Mutating a minibinder against a Candida Alba-like protein

The target is a DNA/RNA-binding protein Alba-like domain-containing protein from Candida: MSKSTLDTEYLNQVKGVELELTRKVLKDDSQSELVKTFKITKNDSMKNKIEAILKYINDDKIILMSGLSNSVSKLISICEIVKSKQEGQTLYQYNSLLHIDSTVNPNHKPKQQSETTTNDKHDEEKAVLEEINGSKVFTLPVMYIILTKNPIIHQIELSNWTKQS

The starting binder is: SEDEFAMLFVLFLQGFAEDPDFDDPEPRKIFRKAANQLEELFEDLINKAKDPKEKARLRKYLKAFKEIVKEFEKDPGKADELIDQALKIFQ

In silico complex, binder last:
């Protein structure tokens, strides 16, 4: 799977999760958009994301956050900072872990699994690399966080999610 | 699944080893809270797993995660060593 195909599959998965959540919370309120989605990337400004998320939390929105692969540490960090800035208020949090299968190695520098490839065989080495890159599949985690103070969250079915304490 | 668990485990450590910029002065406190969040997620995945053999393997991975998180907190300079250790667990 190429990088552009990965990006498309990720965006489609996020959209699917957003739509599923929106369907569960929608109660014929066509004047209001309750679910606000943030796709967190490794290069995002944490300050800007935190400020935007806090604004919507204070407006009783339901925040859906996502992080693909190496963005998950920033995703979780933003979540924890947002919770710390809401001191004295109860924030409800639910986490979910999904995946996307990809041929892009998320570890960037795997230990060369076949030290023998340093030996020689250009045709064999090329065939091995094509098999690894073309058929080898890496499971890329996609983490989702729901964060809200809106009590409507207790009225919807989130059995596939993990409620955080 | 075990593959999602393993990749999340490794990618979590790699992300914090790169030391992201925060306006918040307590990155170590953020790491502990983030690790606790993952531990709860992993515990729930274990509880929901139906295959007893899968549960047992996931419990081993969670125990290793908790141990590696403790070592990372004590000495973040060991990050590369701890990431290599984590990768070996999932071979």
């Amino acid at each position: 799977m190429s990088k552009s195909t990965l990006d498309t599959e990720y965006l489609n998965q996020v959209k699917g999760v957003e739509l599923e959540l929106t369907r569960k919370v929608l109660k014929d309120d066509s004047q209001s958009e309750l679910v606000k989605t943030f796709k967190i990337t490794k290069n995002d400004s944490m300050k800007n994301k935190i400020e935007a998320i806090l604004k919507y939390i204070n407006d009783d929105k339901i925040i859906l956050m996502s992080g693909l692969s190496n963005s998950v540490s920033k995703l979780i960090s933003i979540c924890e900072i947002v919770k710390s800035k809401q001191e004295g208020q109860t924030l409800y949090q639910y986490n979910s872990l999904l995946h996307i299968d990809s041929t892009v190695n998320p570890n960037h520098k795997p230990k060369q699994q076949s030290e023998t490839t340093t030996n020689d065989k250009h045709d064999e080495e090329k065939a091995v690399l094509e098999e690894i890159n073309g058929s080898k599949v890496f499971t890329l985690p996609v983490m989702y966080i729901i964060l809200t103070k809106n009590p409507i969250i207790h009225q919807i079915e989130l059995s596939n999610w993990t409620k955080q304490s | 699944s075990e593959d999602e668990f393993a990749m999340l485990f490794v990618l979590f450590l790699q992300g914090f080893a790169e030391d992201p910029d925060f306006d918040d002065p307590e990155p170590r406190k953020i790491f502990r809270k983030a690790a606790n969040q993952l531990e709860e997620l992993f515990e729930d995945l274990i509880n929901k797993a139906k295959d007893p053999k899968e549960k047992a393997r996931l419990r081993k991975y969670l125990k290793a995660f908790k141990e590696i998180v403790k070592e990372f907190e004590k000495d973040p300079g060991k990050a590369d060593e701890l990431i290599d250790q984590a990768l070996k667990i999932f071979q």

Structures and binding effects here are computed, so they are plausible estimates rather than measurements.

After E4->R, F16->N and E40->D, does the binder hold the target more or less avidly?

Result: Far less avidly, by prediction. In the binder's first helix, R4 trades a hydrogen bond to target H99 for one to the L97 backbone, and N16 replaces packing on target S73 with a hydrogen bond. In the second helix, the shorter D40 keeps a bond to target Q164 but loses S165. Any of these could be costly, and the start remains the running best.

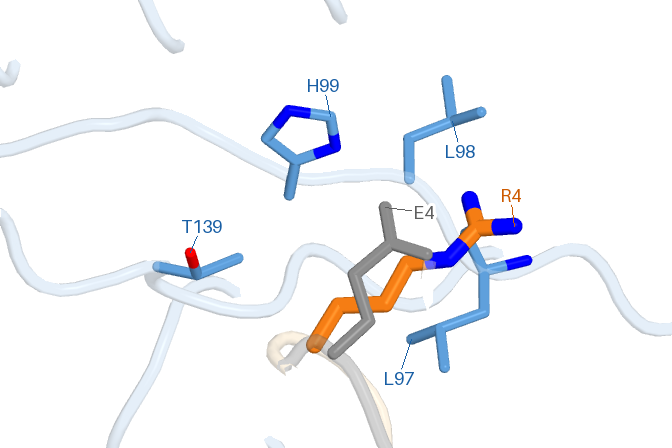
E4->R near target L97, H99 and T139, with the old side chain gray, the new one orange and target residues blue. Each close-up shows one of several predicted models, with close polar atoms joined by dashes; the discussion ignores those that don't recur across predictions.

Is the mutant with M7->A, L11->S and Q37->N a gain, a loss or neutral?

Result: A predicted gain. A7 and S11 in the first helix still touch target P141, while N37 in the second keeps hydrogen bonds to target E80 and N95 but gives up Q93. Smaller side chains may let the helices settle closer, though no single mutation can be credited. This becomes the running best.

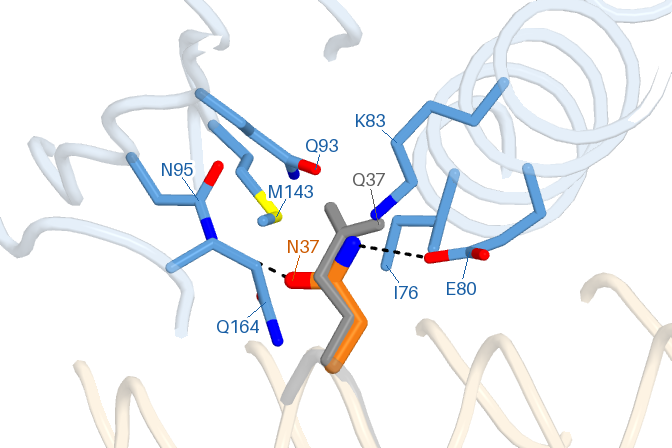
Q37->N beside target I76, E80, N95 and Q164.

How does binding shift, if at all, with D3->N, A7->V and A34->M?

Result: It is predicted to fall sharply, with no reliable bound arrangement. Binder D3 was hydrogen bonded to target H122, A7 lay against target T139 and P141, and A34 against target I76. Enlarging two closely packed alanines may crowd the interface.

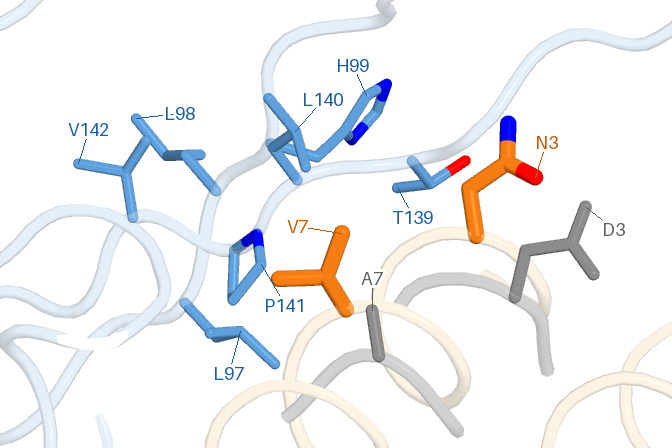
D3->N and A7->V near target H99, T139 and P141.

With I30->L and L41->F, is binding stronger or weaker?

Result: Stronger, in the model. Both lie in the binder's second helix. L30 touches target S77 and I81 just as isoleucine did. F41 keeps target M143 and T162 and adds N95 and L97, suggesting that a broad ring suits this strand surface, although it is not tested alone. Both mutations join the running best.

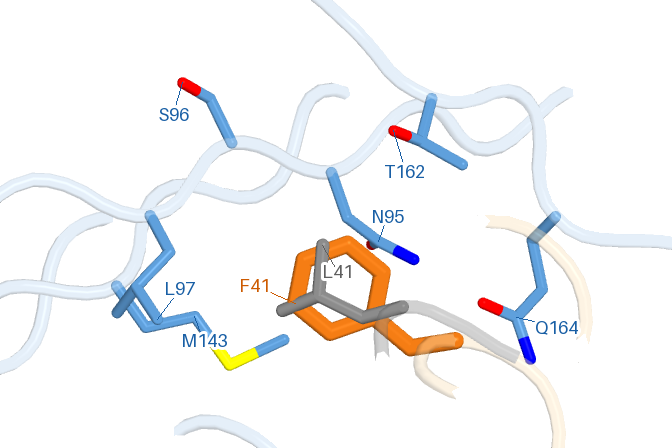
L41->F among target N95, L97, M143 and T162.

Do E4->W, A7->D and F41->K amount to a gain, a loss or neither?

Result: A large predicted loss, and the model cannot place the binder with confidence. Binder E4 had bonded to target H99, A7 had packed on target P141, and F41 had covered target L97 and M143. Putting charges against those largely nonpolar surfaces is a plausible cause, as is tryptophan's bulk.

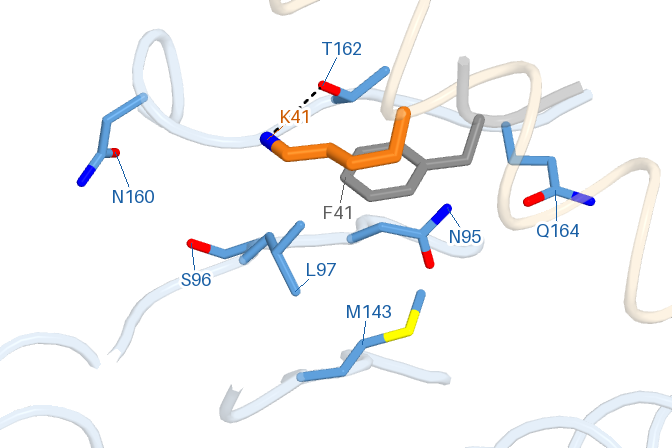
F41->K near target N95, L97 and M143.

Which way does binding move with E4->L, K33->R and D80->F?

Result: It is expected to stay about level. L4 loses the hydrogen bond to target H99 but adds packing on T139 and P141. R33, in the second helix, forms a salt bridge with target E80. Binder position 80, in the fourth helix, makes no lasting target contact either way. The new contacts bring no net benefit, and the running best stands.

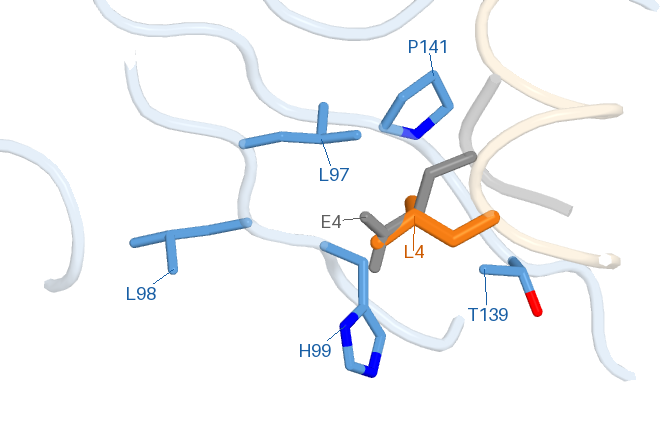
E4->L beside target L97, H99, T139 and P141.

After S11->Y, Q14->Y and E18->N, is the grip tighter or looser?

Result: Much looser, the prediction says. The first-helix tyrosines add contacts, Y11 with target N70, L129 and L140, and Y14 with target N70, N107 and E125. N18, however, loses glutamate's salt bridge to target K42 and its hydrogen bond to N70. That loss may matter, or the rings may prop the helix out of position.

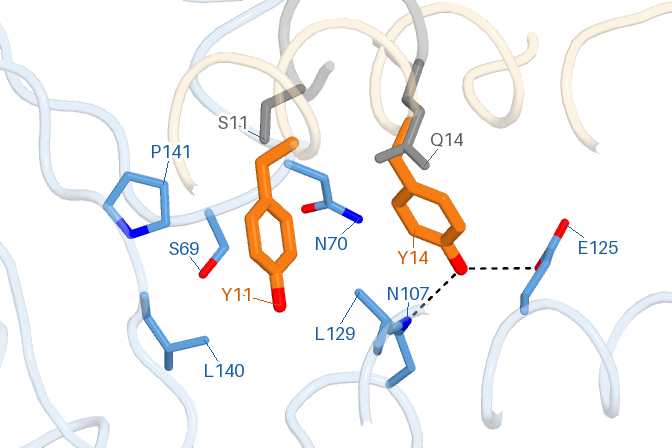
S11->Y and Q14->Y near target S69, N70, N107 and P141.

How should A7->S, F22->V and N37->S be labelled: gain, loss or neutral?

Result: Neutral, as computed. S7 stays small and bonds to the backbone of target T139, and S37 keeps a hydrogen bond to target E80. In the binder's loop, V22 gives up the ring's packing on target M46, S73, K74 and S77, so that packing seems dispensable or compensated here. The mutant is not kept.

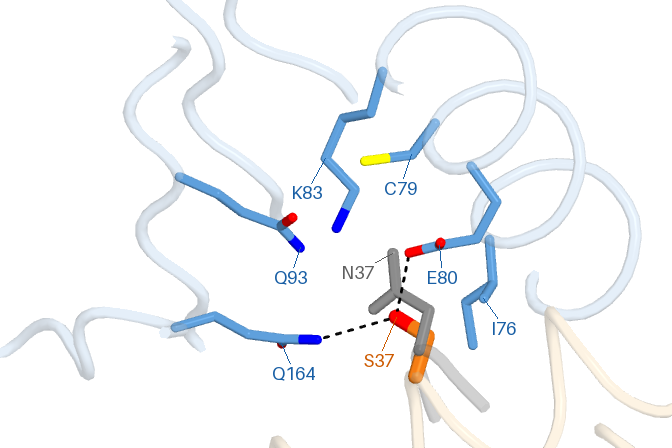
N37->S beside target I76, E80 and Q164.

Does binding shift with A7->L and F16->M?

Result: It drops steeply in the prediction. L7 still touches target T139 and P141, and M16 still touches target S73, so their contacts explain little. Elsewhere, binder S11 leaves target P141 and binder N37 loses a backbone bond to target Q164. Leucine may wedge the helix away, but the missing ring at 16 could also matter.

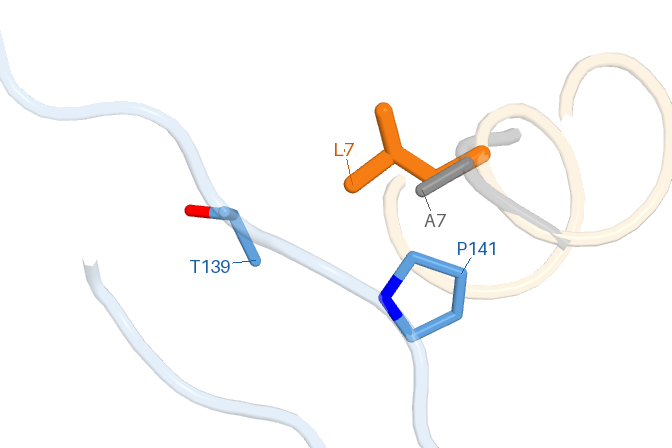
A7->L against target T139 and P141.

Given F5->A, L8->V and F41->Q, does the binder attach more or less avidly?

Result: Apparently neither, as modelled binding is about unchanged. In the first helix, A5 nearly loses target L97, and V8 keeps target V72, L97 and P141 but not M143. Q41 retains only target N95 and M143. The thinner packing does not explain the level outcome, but an aromatic at 41 appears optional. The running best stays.

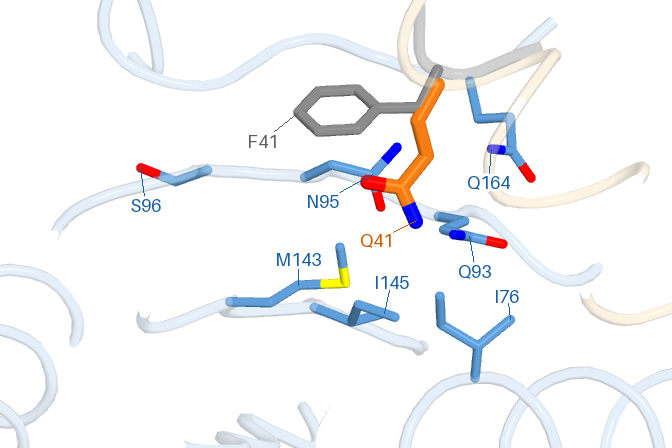
F41->Q near target N95, S96 and M143.

Is the D3->S, L8->Q and F22->A mutant a gain, a loss or neutral?

Result: A heavy predicted loss. Binder position 3 only grazes target T139 before and after, and A22 loses the loop's packing, as V22 did without evident harm. Suspicion therefore falls on Q8, which puts a polar amide into a hydrophobic patch and loses target L97 and M143.

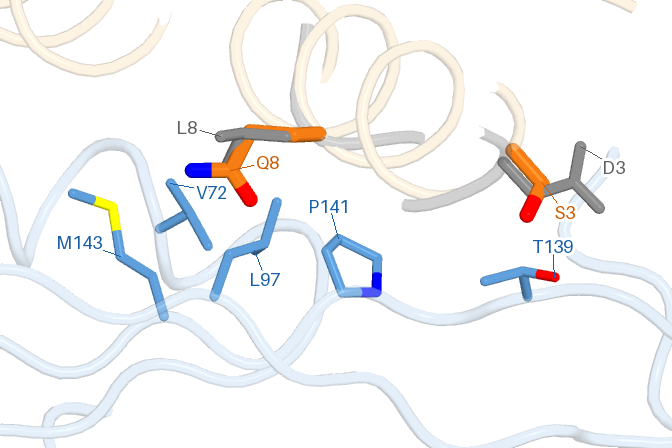
L8->Q and D3->S near target V72, L97, T139, P141 and M143.

What happens to binding with L8->V and D44->A?

Result: It is predicted to decline. V8 now loses target V72 as well as M143. A44, in the second helix, cannot make aspartate's hydrogen bonds to target S165, and binder K48 loses its bond to the backbone of target S159. Valine was tolerated earlier, which points toward D44->A, yet the S165 bonds also vanished in a neutral mutant, so the cause is uncertain.

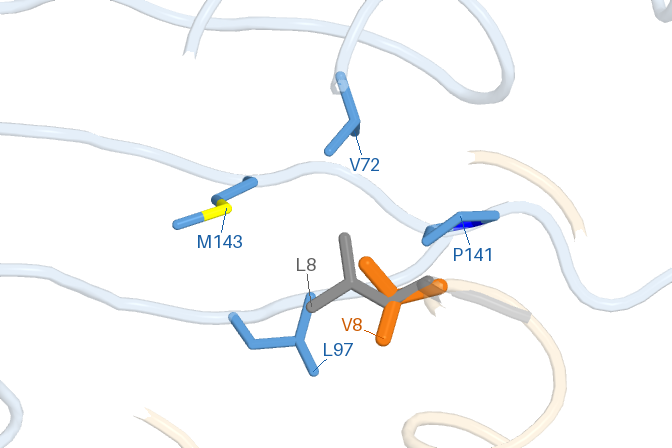
L8->V among target V72, L97, P141 and M143.

After L8->M, F22->N and L45->T, is binding firmer or weaker?

Result: About the same, by prediction. M8 keeps all of leucine's target partners, V72, L97, P141 and M143, as suits a flexible hydrophobic side chain. N22 touches only target M46, while T45 in the second helix gains a hydrogen bond to target T162. None is carried forward.

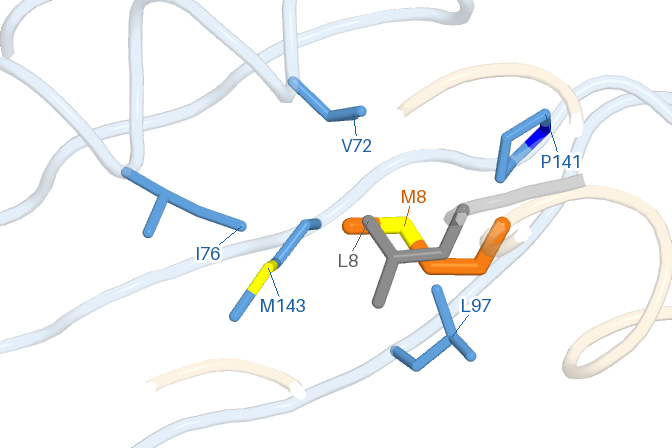
L8->M among target V72, L97, P141 and M143.

Do E4->V and F12->L count as a gain, a loss or neutral?

Result: A computed loss. V4 exchanges the hydrogen bond to target H99 for extra packing, much as the tolerated leucine did. L12, in the first helix, keeps target S73 but no longer reaches I76. That lost hydrophobic contact is a likely cause, though valine's weaker preference for helices may contribute.

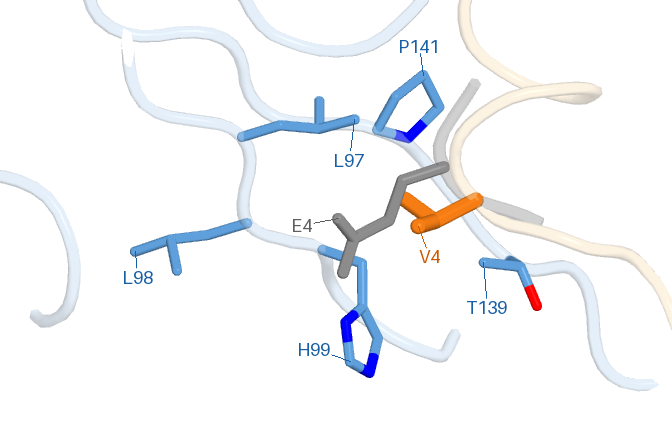
E4->V beside target L97, H99, T139 and P141.

How does binding respond to D3->I, G15->I and N37->E?

Result: It is expected to fall greatly, and no dependable complex emerges. Binder D3 only brushed target T139. G15, in the first helix, lay just within reach of target N70 and S73, where isoleucine may not fit. N37 was hydrogen bonded to target E80, which a glutamate would probably repel.

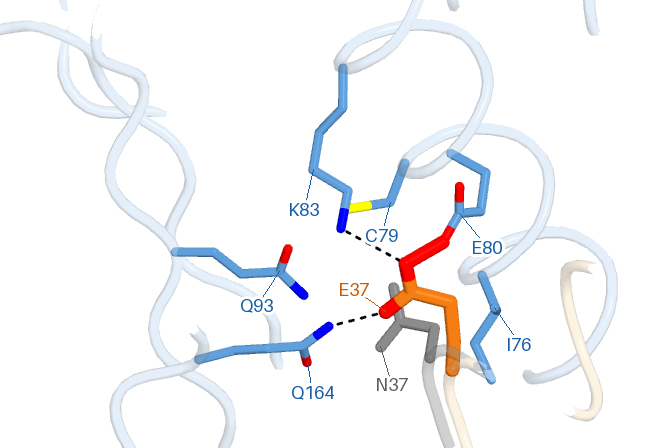
N37->E near target I76, E80, K83 and Q164.

The best design overall carries M7->A, L11->S, I30->L, Q37->N and L41->F. It is predicted to bind far better than the start, with a confidently modelled interface.

Its sequence is: SEDEFAALFVSFLQGFAEDPDFDDPEPRKLFRKAANNLEEFFEDLINKAKDPKEKARLRKYLKAFKEIVKEFEKDPGKADELIDQALKIFQ

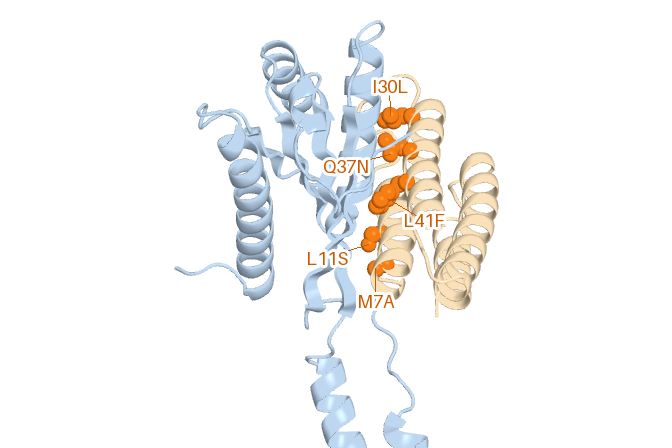
The whole final complex, with the target pale blue, the binder pale orange and side chains that differ from the start as orange spheres.

What does this target want from a binder? Because mutations come in groups, each preference is an inference. In the first helix, the predictions favor small residues at binder positions 7 and 11 against target P141, and leucine or methionine at 8 over target V72, L97 and M143. They also favor keeping binder F12 and F16 along target S73, and binder E18 opposite target K42.

In the second helix, they favor nonpolar residues at 30, 34 and 38 along target I76 to I81, and a short, uncharged polar residue at 37 facing target E80. Phenylalanine suits 41, with glutamine tolerated, and binder E40 and D44 supply hydrogen bonds to the target's tail. Loop position 22 seems forgiving.

The predictions argue against bulk at binder positions 7, 11, 15 and 34, a polar residue at 8, arginine or tryptophan at 4, an acid at 37 and lysine at 41.